# Mutating a nanobody against ribosomal protein uL24

The target is large ribosomal subunit protein uL24 from Cytophaga hutchinsonii.

Target sequence: MASNKQTKLHVRTGDNVIVISGDDKRKSGKVLSVDKENQKAIVEGINIVTKHNKPTANVPNGGIVKKEAPIHISKLMIADPKTGKATRIGRKEDKNGKMVRYAKQSGEVIK

Starting nanobody, numbered sequentially along the chain: EVQLLESGGGEVQPGGSLRLSCAASGFTFSNYIDSWYRQAPGKQREWVSVIADDGTIEYAESVKGRFTISRDNAKNTLYLQMSSLRAEDTAVYYCVRRPGLIGGGYYSYYDYWGQGTLVTVKP

Structure prediction before any mutation:
């Protein structure tokens, strides 16, 4: 039996997602990384924060760094590959017996 | 100094293969989200592939099955093996290194982009 932290997450690296709550609501982007332990993701262009950094080897002059802060996956829904709208997902077997995700609204397979 | 240097681009016939390399140097953090992006003339830059900070590898649907991303940590080099190339793969290809989410260094460092290497698939 898988542990609670192994509950399948509805988002994966590479997914196109839509933000459904918070300051970035209705914006979309590609999932770049998923922190499964904390159920957070980095989404390109989403949840941008500004940090004022001291000089380091990688930022020798110091300065302002704008980065996508992690966003909790509960604020994200998959963008339906056919309609582009936020969709709930389901799972089914494909023709080869492999489990795939599909958009419930359009029925389209996701990835 | 931090540097990403792409190489391996060039002209190739349809159906051909190329291997792109991205030599990384000067990085002081050790956990990465390493990606390839590409930009065709007149088009927006698009994501191609990633090795995420947990080791997960993913590809854009348009390249899945044809491209393979890999990384040699001993050589600090990211690769993109491209095969079955098509005209629509013509683009400047960029490697991108982002600090990983886990480990606390994410906010202390920029995302870094290479200068790009041109891939042209000729008829």
């Amino acid at each position: 039996m898988a542990s609670n932290k192994q509950t399948k997450l509805h988002v994966r690296t590479g997914d196109n997602v839509i933000v459904i709550s918070g300051d970035d609501k209705r914006k979309s982007g590609k999932v770049l990384s998923v922190d499964k332990e904390n159920q957070k993701a980095i989404v390109e262009g989403i949840n941008i924060v500004t940090k004022h950094n001291k000089p380091t080897a990688n930022v020798p002059n110091g300065g302002i760094v704008k980065k996508e802060a992690p966003i909790h996956i509960s604020k994200l829904m998959i963008a339906d590959p056919k309609t582009g709208k936020a969709t709930r997902i389901g799972r089914k077997e494909d023709k080869n017996g492999k489990m795939v995700r599909y958009a419930k609204q359009s029925g389209e397979v996701i990835k | 100094e931090v540097q990403l240097l792409e190489s391996g681009g060039g002209e190739v016939q349809p159906g051909g293969s190329l291997r792109l390399s991205c030599a990384a140097s000067g990085f002081t953090f050790s956990n990465y989200i390493d990606s390839w992006y590409r930009q065709a003339p007149g088009k927006q830059r698009e994501w191609v592939s990633v090795i995420a900070d947990d080791g997960t590898i993913e590809y854009a649907e348009s390249v899945k099955g044809r491209f393979t991303i890999s990384r040699d940590n001993a050589k600090n080099t990211l690769y993109l093996q491209m095969s079955s190339l098509r005209a629509e793969d013509t683009a400047v290809y960029y490697c991108v290194r982002r600090p990983g989410l886990i480990g606390g260094g994410y906010y202390s460092y920029y995302d870094y982009w290479g200068q790009g290497t041109l891939v042209t698939v000729k008829p």

All structures and binding effects here are computed, and only experiments could confirm them.

## Gly26→Arg and Arg98→Ile

Problem: In the binder, Gly26 of CDR1 grazes target Asn58, while Arg98 of CDR3 rests against target Leu32 and forms a salt bridge with Glu44. What follows from Gly26→Arg and Arg98→Ile?

Solution: Predicted affinity is far lower than for the starting design, which is retained. No reliable binding arrangement emerges. Losing the salt bridge is a plausible cause, though the two mutations cannot be separated here.

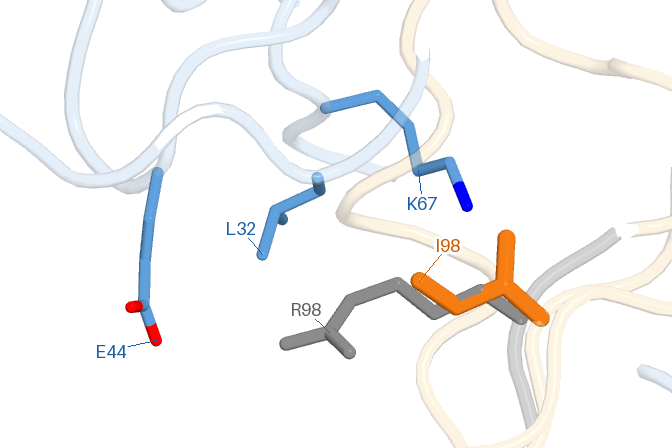
Arg98→Ile, overlaid on the earlier pose, with the old side chain gray, the new one orange, and target Leu32, Glu44 and Lys67 blue. Each close-up shows one of several predicted models, with close polar atoms joined by dashes; the description keeps to bonds found in a majority of the models.

## Asp111→Asn

Problem: CDR3 Asp111 forms a salt bridge with target Lys67 but also sits near the target's negative Glu68. What does Asp111→Asn do?

Solution: It is predicted to improve binding, and this mutant becomes the best design so far. Asn111 lies against target Lys67 and hydrogen bonds to Glu68. The neutral amide probably relieves repulsion while keeping the shape, which seems to outweigh the lost salt bridge.

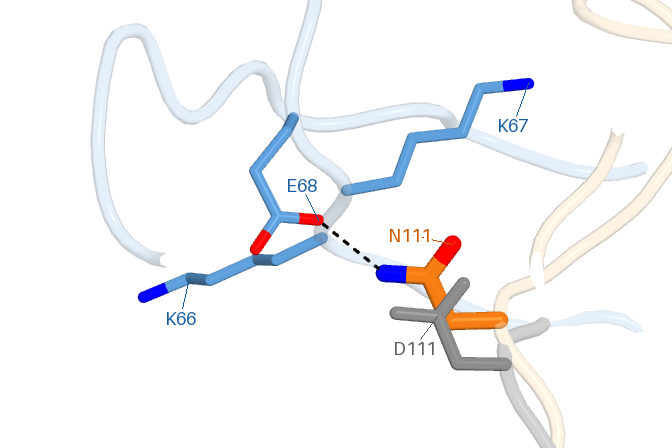
Asp111→Asn beside target Lys66, Lys67 and Glu68.

## Glu58→Tyr and Leu101→Asn

Problem: CDR2 Glu58 touches target Thr13 and Gly14, and CDR3 Leu101 nestles among target Asp35, Ala41, Ile42 and Pro70. How do Glu58→Tyr and Leu101→Asn fare?

Solution: The mutant scores far below the best design so far and is dropped. Its position on the target is uncertain. A polar amide may suit the largely nonpolar patch around binder position 101 poorly, but the bulky tyrosine could also contribute.

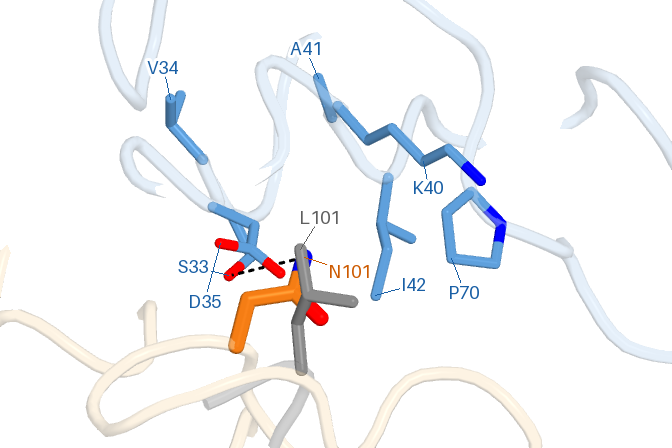
Leu101→Asn with nearby target residues including Asp35, Ala41, Ile42 and Pro70.

## Glu58→Gly, Ser108→Asp and Tyr110→Trp

Problem: Binder Glu58 touches target Thr13 and Gly14. In CDR3, Ser108 has no lasting contact, while Tyr110 meets target Val65 and hydrogen bonds to Asn53. What comes of Glu58→Gly, Ser108→Asp and Tyr110→Trp?

Solution: Predicted affinity is higher, and all three mutations are carried forward. Trp110 lies against target Lys51, Val65 and Lys67, Gly58 retains only faint contact, and Asp108 finds no stable partner. Binder Thr56 gains a hydrogen bond to target Thr13. A broad indole can cover valine and the hydrocarbon stems of lysines, but no single mutation can be credited.

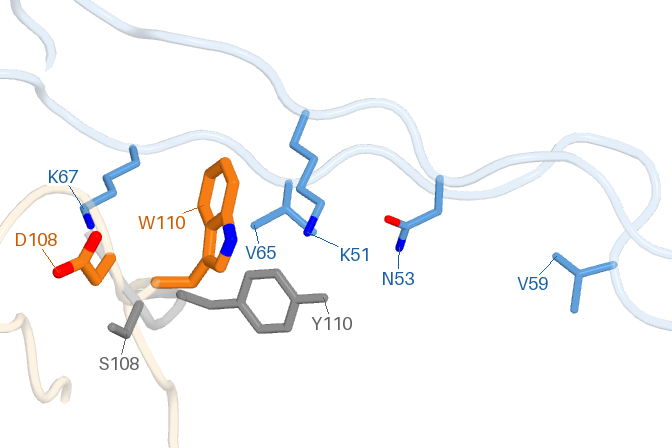
Tyr110→Trp and Ser108→Asp with target Lys51, Asn53, Val59, Val65 and Lys67.

## Arg98→Lys

Problem: Binder Arg98 still touches target Leu32, and its salt bridge now runs to target Glu68. How does Arg98→Lys compare?

Solution: The predicted effect is negative, so arginine stays. Lys98 keeps both interactions, although binder Thr56 loses its hydrogen bond to target Thr13. The local contacts do not explain the drop; arginine's flat guanidinium group may offer a fit that charge alone cannot.

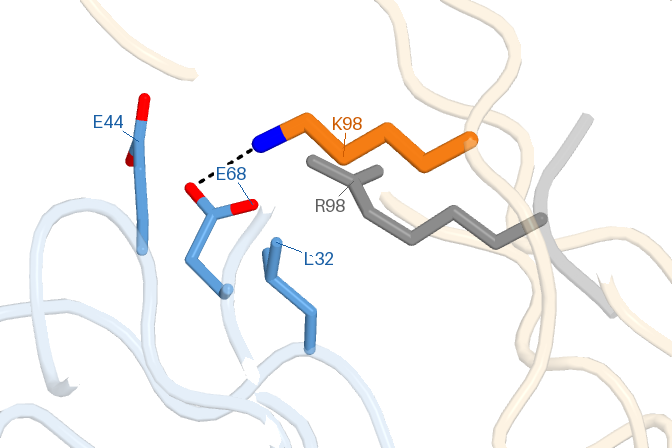
Arg98→Lys near target Leu32, Glu44 and Glu68.

## Ala52→Ile and Asn111→His

Problem: CDR2 Ala52 sits against target Ser33, and binder Asn111 touches target Lys67 and hydrogen bonds to Glu68. What happens with Ala52→Ile and Asn111→His?

Solution: The pair is predicted to impair binding severely and is set aside. No convincing complex is found. Isoleucine may crowd the target strand, or histidine may fail to reproduce the amide's hydrogen bond.

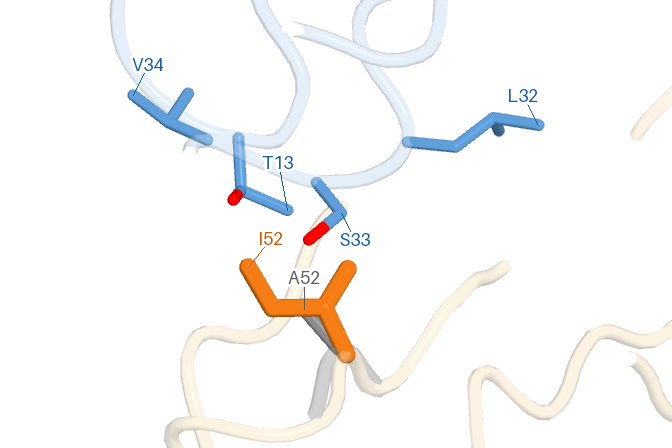
Ala52→Ile, overlaid on the earlier pose, with target Thr13, Leu32, Ser33 and Val34.

## Trp110→Tyr

Problem: Binder Trp110 covers target Lys51, Val65 and Lys67. What is the effect of Trp110→Tyr, which restores the starting residue?

Solution: Predicted affinity is about the same, and tryptophan remains. Tyr110 touches target Val59 and Val65, binder Tyr107 reaches target Ala69, and binder Asn111 adds a hydrogen bond to target Lys67. Either ring appears to serve, so tryptophan alone is unlikely to explain the earlier gain.

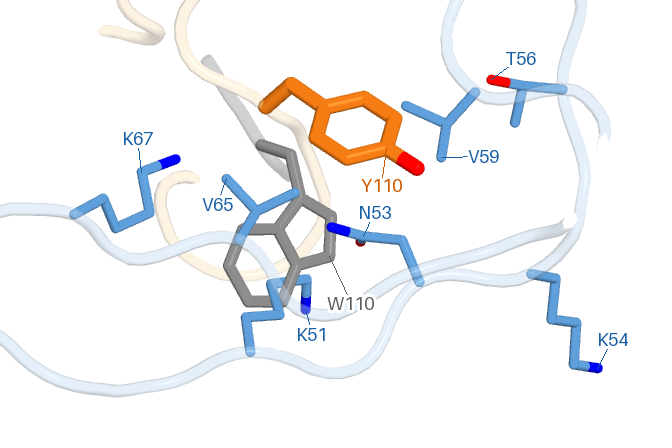
Trp110→Tyr among target residues including Lys51, Val59, Val65 and Lys67.

## Tyr107→Ile, Trp110→Phe and Asn111→Trp

Problem: In CDR3, Tyr107 touches target Pro70, Trp110 covers target Lys51, Val65 and Lys67, and Asn111 engages target Lys67 and Glu68. Where do Tyr107→Ile, Trp110→Phe and Asn111→Trp lead?

Solution: This mutant scores far below the best design so far and is not kept. It cannot be placed reliably on the target. Replacing the small amide at binder position 111 with a bulky indole is a reasonable suspect, though unproven.

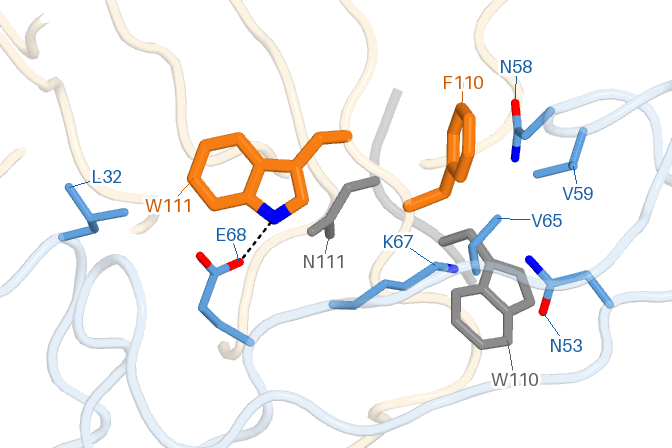
Trp110→Phe and Asn111→Trp with target residues including Val65, Lys67 and Glu68.

## Val50→Tyr, Ala52→Leu and Tyr107→Leu

Problem: CDR2 Val50 and Ala52 rest against target Leu32 and Ser33 respectively, and binder Tyr107 meets target Pro70. How do Val50→Tyr, Ala52→Leu and Tyr107→Leu perform?

Solution: The predicted effect is strongly negative, and none is adopted. There is no dependable structure from which to read contacts. Enlarging two neighboring CDR2 side chains may keep the nanobody from approaching the target closely.

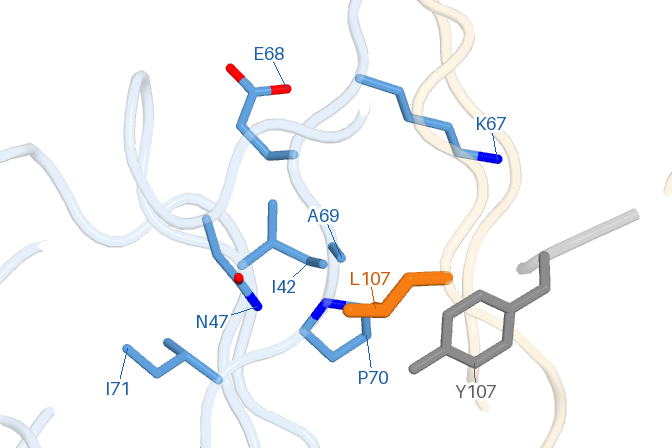
Tyr107→Leu, overlaid on the earlier pose, with target residues including Lys67, Glu68, Ala69 and Pro70.

## Ile33→Arg

Problem: CDR1 Ile33 lies against target Leu32 and Ser33. What does Ile33→Arg bring?

Solution: Predicted affinity is far lower, so isoleucine stays. This mutation alone leaves the complex without a well-defined arrangement. A long, charged side chain is probably hard to accommodate beside the target's nonpolar Leu32, where it would have to shed water.

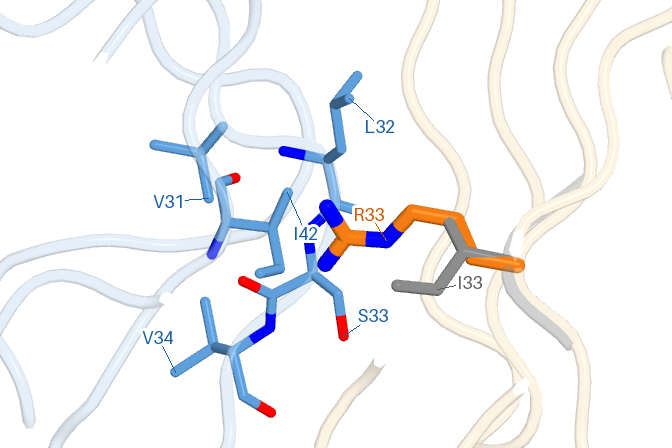
Ile33→Arg, overlaid on the earlier pose, with target Val31, Leu32, Ser33, Val34 and Ile42.

## Ala52→Leu, Leu101→Trp and Asn111→Gln

Problem: Binder Ala52 touches target Ser33, binder Leu101 sits among target Asp35, Ala41, Ile42 and Pro70, and binder Asn111 engages target Lys67 and Glu68. What results from Ala52→Leu, Leu101→Trp and Asn111→Gln?

Solution: Together they are predicted to impair binding greatly and are discarded. No trustworthy complex emerges. Each enlarges a side chain already touching the target, so crowding is plausible at any of these sites.

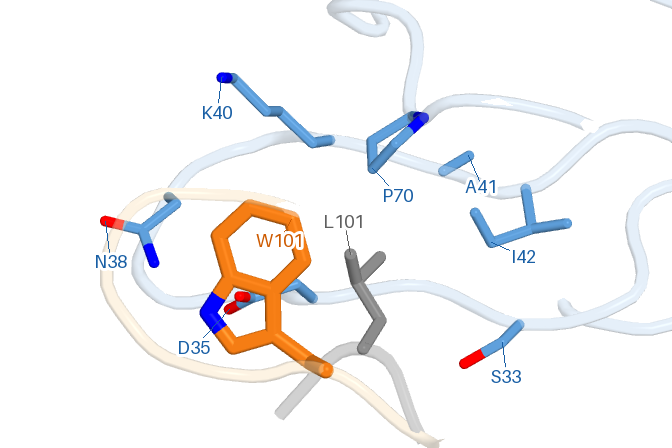
Leu101→Trp, overlaid on the earlier pose, with target residues including Asp35, Ala41, Ile42 and Pro70.

## Ala52→Ser and Ile57→Ser

Problem: In CDR2, Ala52 contacts target Ser33, while Ile57 only brushes target Thr13 and Lys111. How do Ala52→Ser and Ile57→Ser compare?

Solution: The mutant scores about level with the best design so far and is not carried forward. Ser52 hydrogen bonds to target Ser33 and the Leu32 backbone, and Ser57 skims target Thr13. Serine seems small enough for position 52, but its new bonds may merely replace bonds to water.

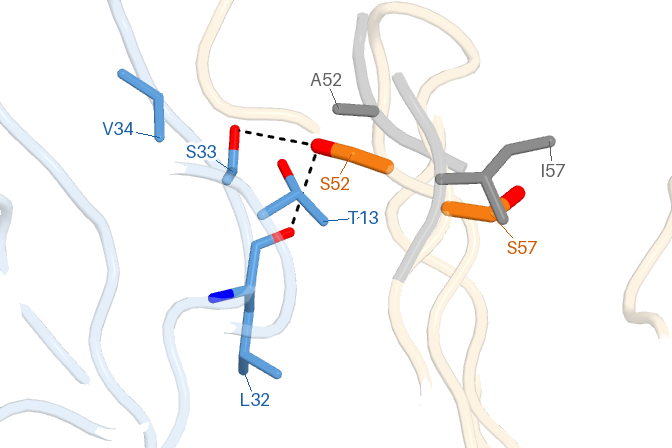
Ala52→Ser and Ile57→Ser with target Thr13, Leu32, Ser33 and Val34.

## Ser35→Gly and Tyr106→Pro

Problem: CDR1 Ser35 grazes target Leu32. CDR3 Tyr106 touches target Ile42, Lys67, Glu68 and Pro70, hydrogen bonding to the Glu68 backbone and, through its own backbone, to Lys67. What do Ser35→Gly and Tyr106→Pro do?

Solution: Predicted affinity is much lower, and both are dropped. Neither new residue holds a contact. Binder Thr56 and Tyr109 lose hydrogen bonds, although binder Asp108 gains a salt bridge with target Lys51. Removing the well-connected ring and constraining the loop with proline is the likelier cause, but the glycine may contribute.

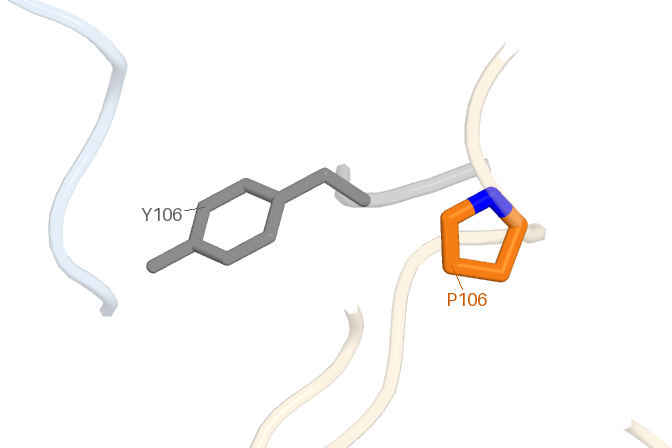
Tyr106→Pro, with the old binder overlaid on the new pose and no target residue close enough to draw.

## Tyr107→Ile

Problem: Binder Tyr107 leans on target Pro70. What does Tyr107→Ile do by itself?

Solution: The predicted effect is roughly neutral, and tyrosine is retained. Ile107 only skims target Lys67. Binder Tyr106 loses its hydrogen bonds to target Lys67 and Glu68, while binder Asp108 gains a possibly compensating salt bridge with target Lys51. The ring at position 107 appears dispensable, which points to the other mutations in the earlier triple mutant containing Ile107.

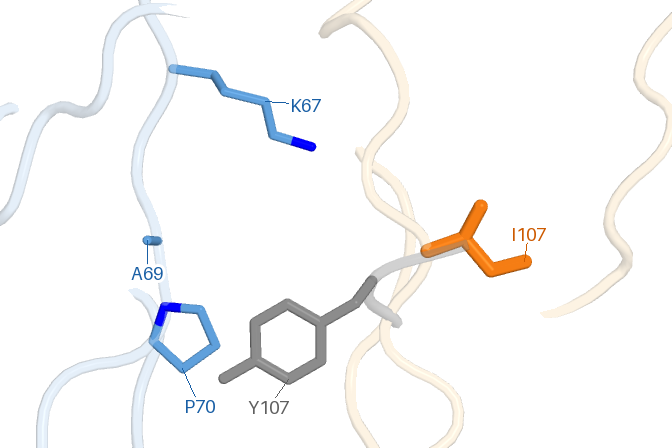
Tyr107→Ile near target Lys67, Ala69 and Pro70.

## Arg98→Tyr

Problem: Binder Arg98 contacts target Leu32 and pairs with the charge of Glu68. How does Arg98→Tyr fare?

Solution: It scores far below the best design so far, and arginine is kept. The bound arrangement becomes uncertain. Tyrosine cannot form the salt bridge, and its rigid ring may fit poorly. Since lysine costs less, both charge and shape probably matter here.

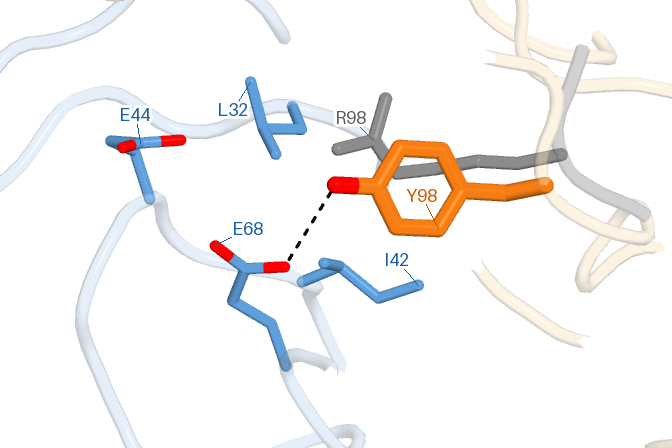
Arg98→Tyr with target Leu32, Ile42, Glu44 and Glu68.

## Leu101→Ile and Tyr107→His

Problem: Binder Leu101 contacts target Asp35, Ala41, Ile42 and Pro70, and binder Tyr107 touches that same proline. What follows from Leu101→Ile and Tyr107→His?

Solution: The pair is predicted to improve binding and joins the best design so far. Ile101 keeps the same partners, and the His107 backbone hydrogen bonds to target Lys67. Binder Asn111 gains a backbone-to-backbone hydrogen bond with target Lys66, though binder Thr56 loses its bond to target Thr13. CDR3 may settle more closely along the target strand, through either mutation or both.

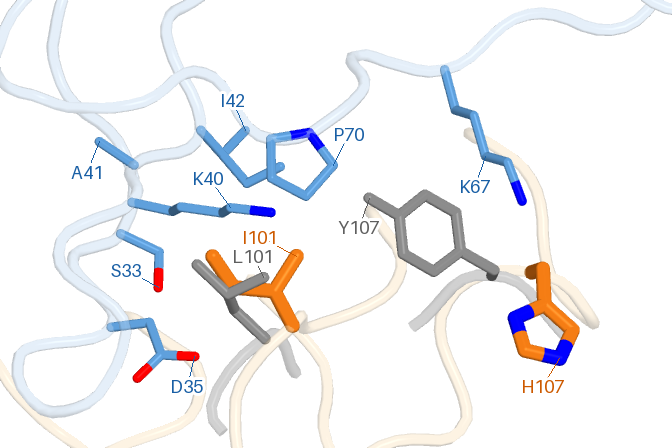
Leu101→Ile and Tyr107→His with target residues including Asp35, Ala41, Ile42, Lys67 and Pro70.

## Tyr109→Gly

Problem: CDR3 Tyr109 hydrogen bonds through its backbone to target Lys67. What is the effect of Tyr109→Gly?

Solution: Predicted affinity is higher, and glycine is carried forward. The backbone bond survives, and binder Tyr106 loses a contact with target Ala69. These contacts do not explain the gain. Perhaps glycine lets the loop adopt a less strained shape.

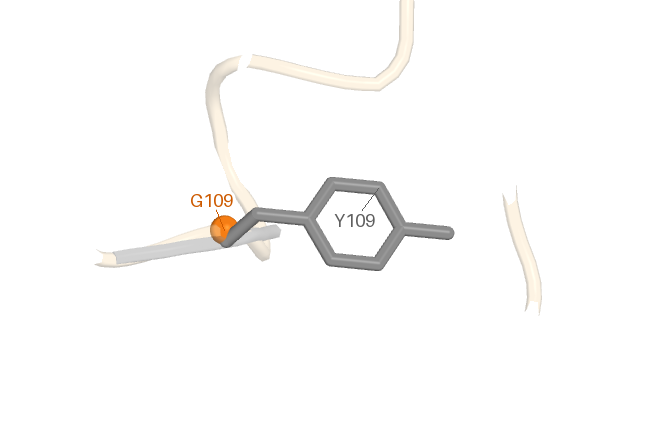
Tyr109→Gly, with no target residue near enough to be shown.

## Asp108→Asn

Problem: CDR3 Asp108 has no persistent partner on the target. What comes of Asp108→Asn?

Solution: Predicted affinity is essentially unchanged, so aspartate stays. Asn108 only brushes target Lys67. Unlike at binder position 111, this swap probably has no close repulsion to relieve.

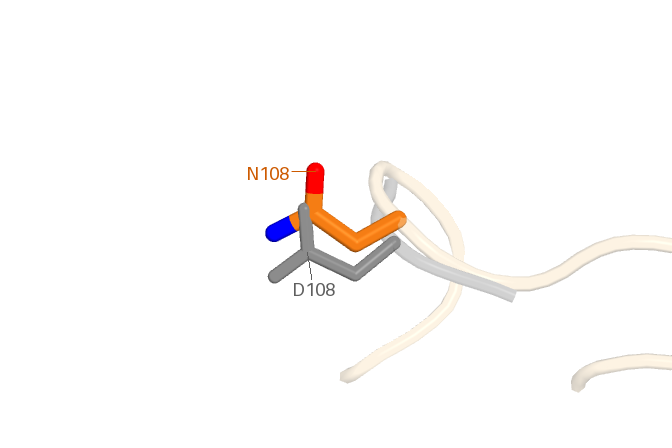
Asp108→Asn, with no target residue within drawing distance.

## What the predictions favor against uL24

The best design overall scores far above the start and has a confidently predicted interface. It carries Glu58→Gly, Leu101→Ile, Tyr107→His, Ser108→Asp, Tyr109→Gly, Tyr110→Trp and Asp111→Asn.

Final sequence: EVQLLESGGGEVQPGGSLRLSCAASGFTFSNYIDSWYRQAPGKQREWVSVIADDGTIGYAESVKGRFTISRDNAKNTLYLQMSSLRAEDTAVYYCVRRPGIIGGGYHDGWNYWGQGTLVTVKP

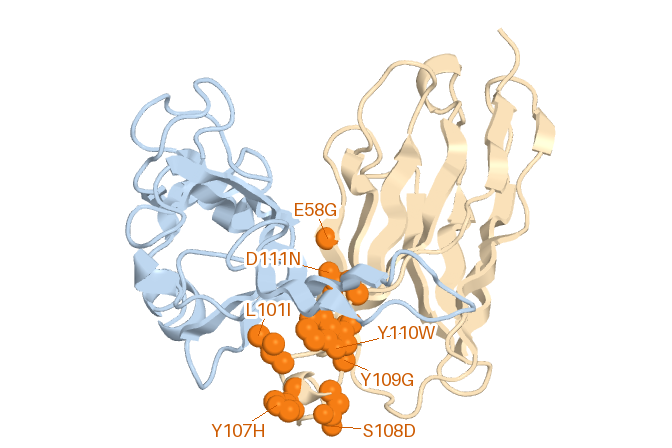
The final complex, with the target pale blue, the binder pale orange and side chains that differ from the start as orange spheres.

The predictions favor compact side chains against target Leu32 and Ser33: nonpolar Ile33 and Val50 in the binder, with alanine or serine at 52. The target patch around Ala41, Ile42 and Pro70 suits an aliphatic residue at binder position 101. Binder Tyr37, Trp47 and Asp53 also make contacts in both the starting and final models, though they are untested.

Near target Glu68, the favored binder residues are arginine at 98 and neutral asparagine at 111. CDR3 follows the target strand around Lys66 and Lys67, using Tyr106, tryptophan or tyrosine at 110, and backbone hydrogen bonds. Binder positions 107 and 109 bond through the main chain and do not need tyrosine.

The predictions argue against arginine at binder position 33, aspartate at 111 and replacing Arg98. Extra bulk at 50, 52, 101 or 111, asparagine at 101 and proline at 106 also look unfavorable, with less certainty because each appears only alongside other mutations.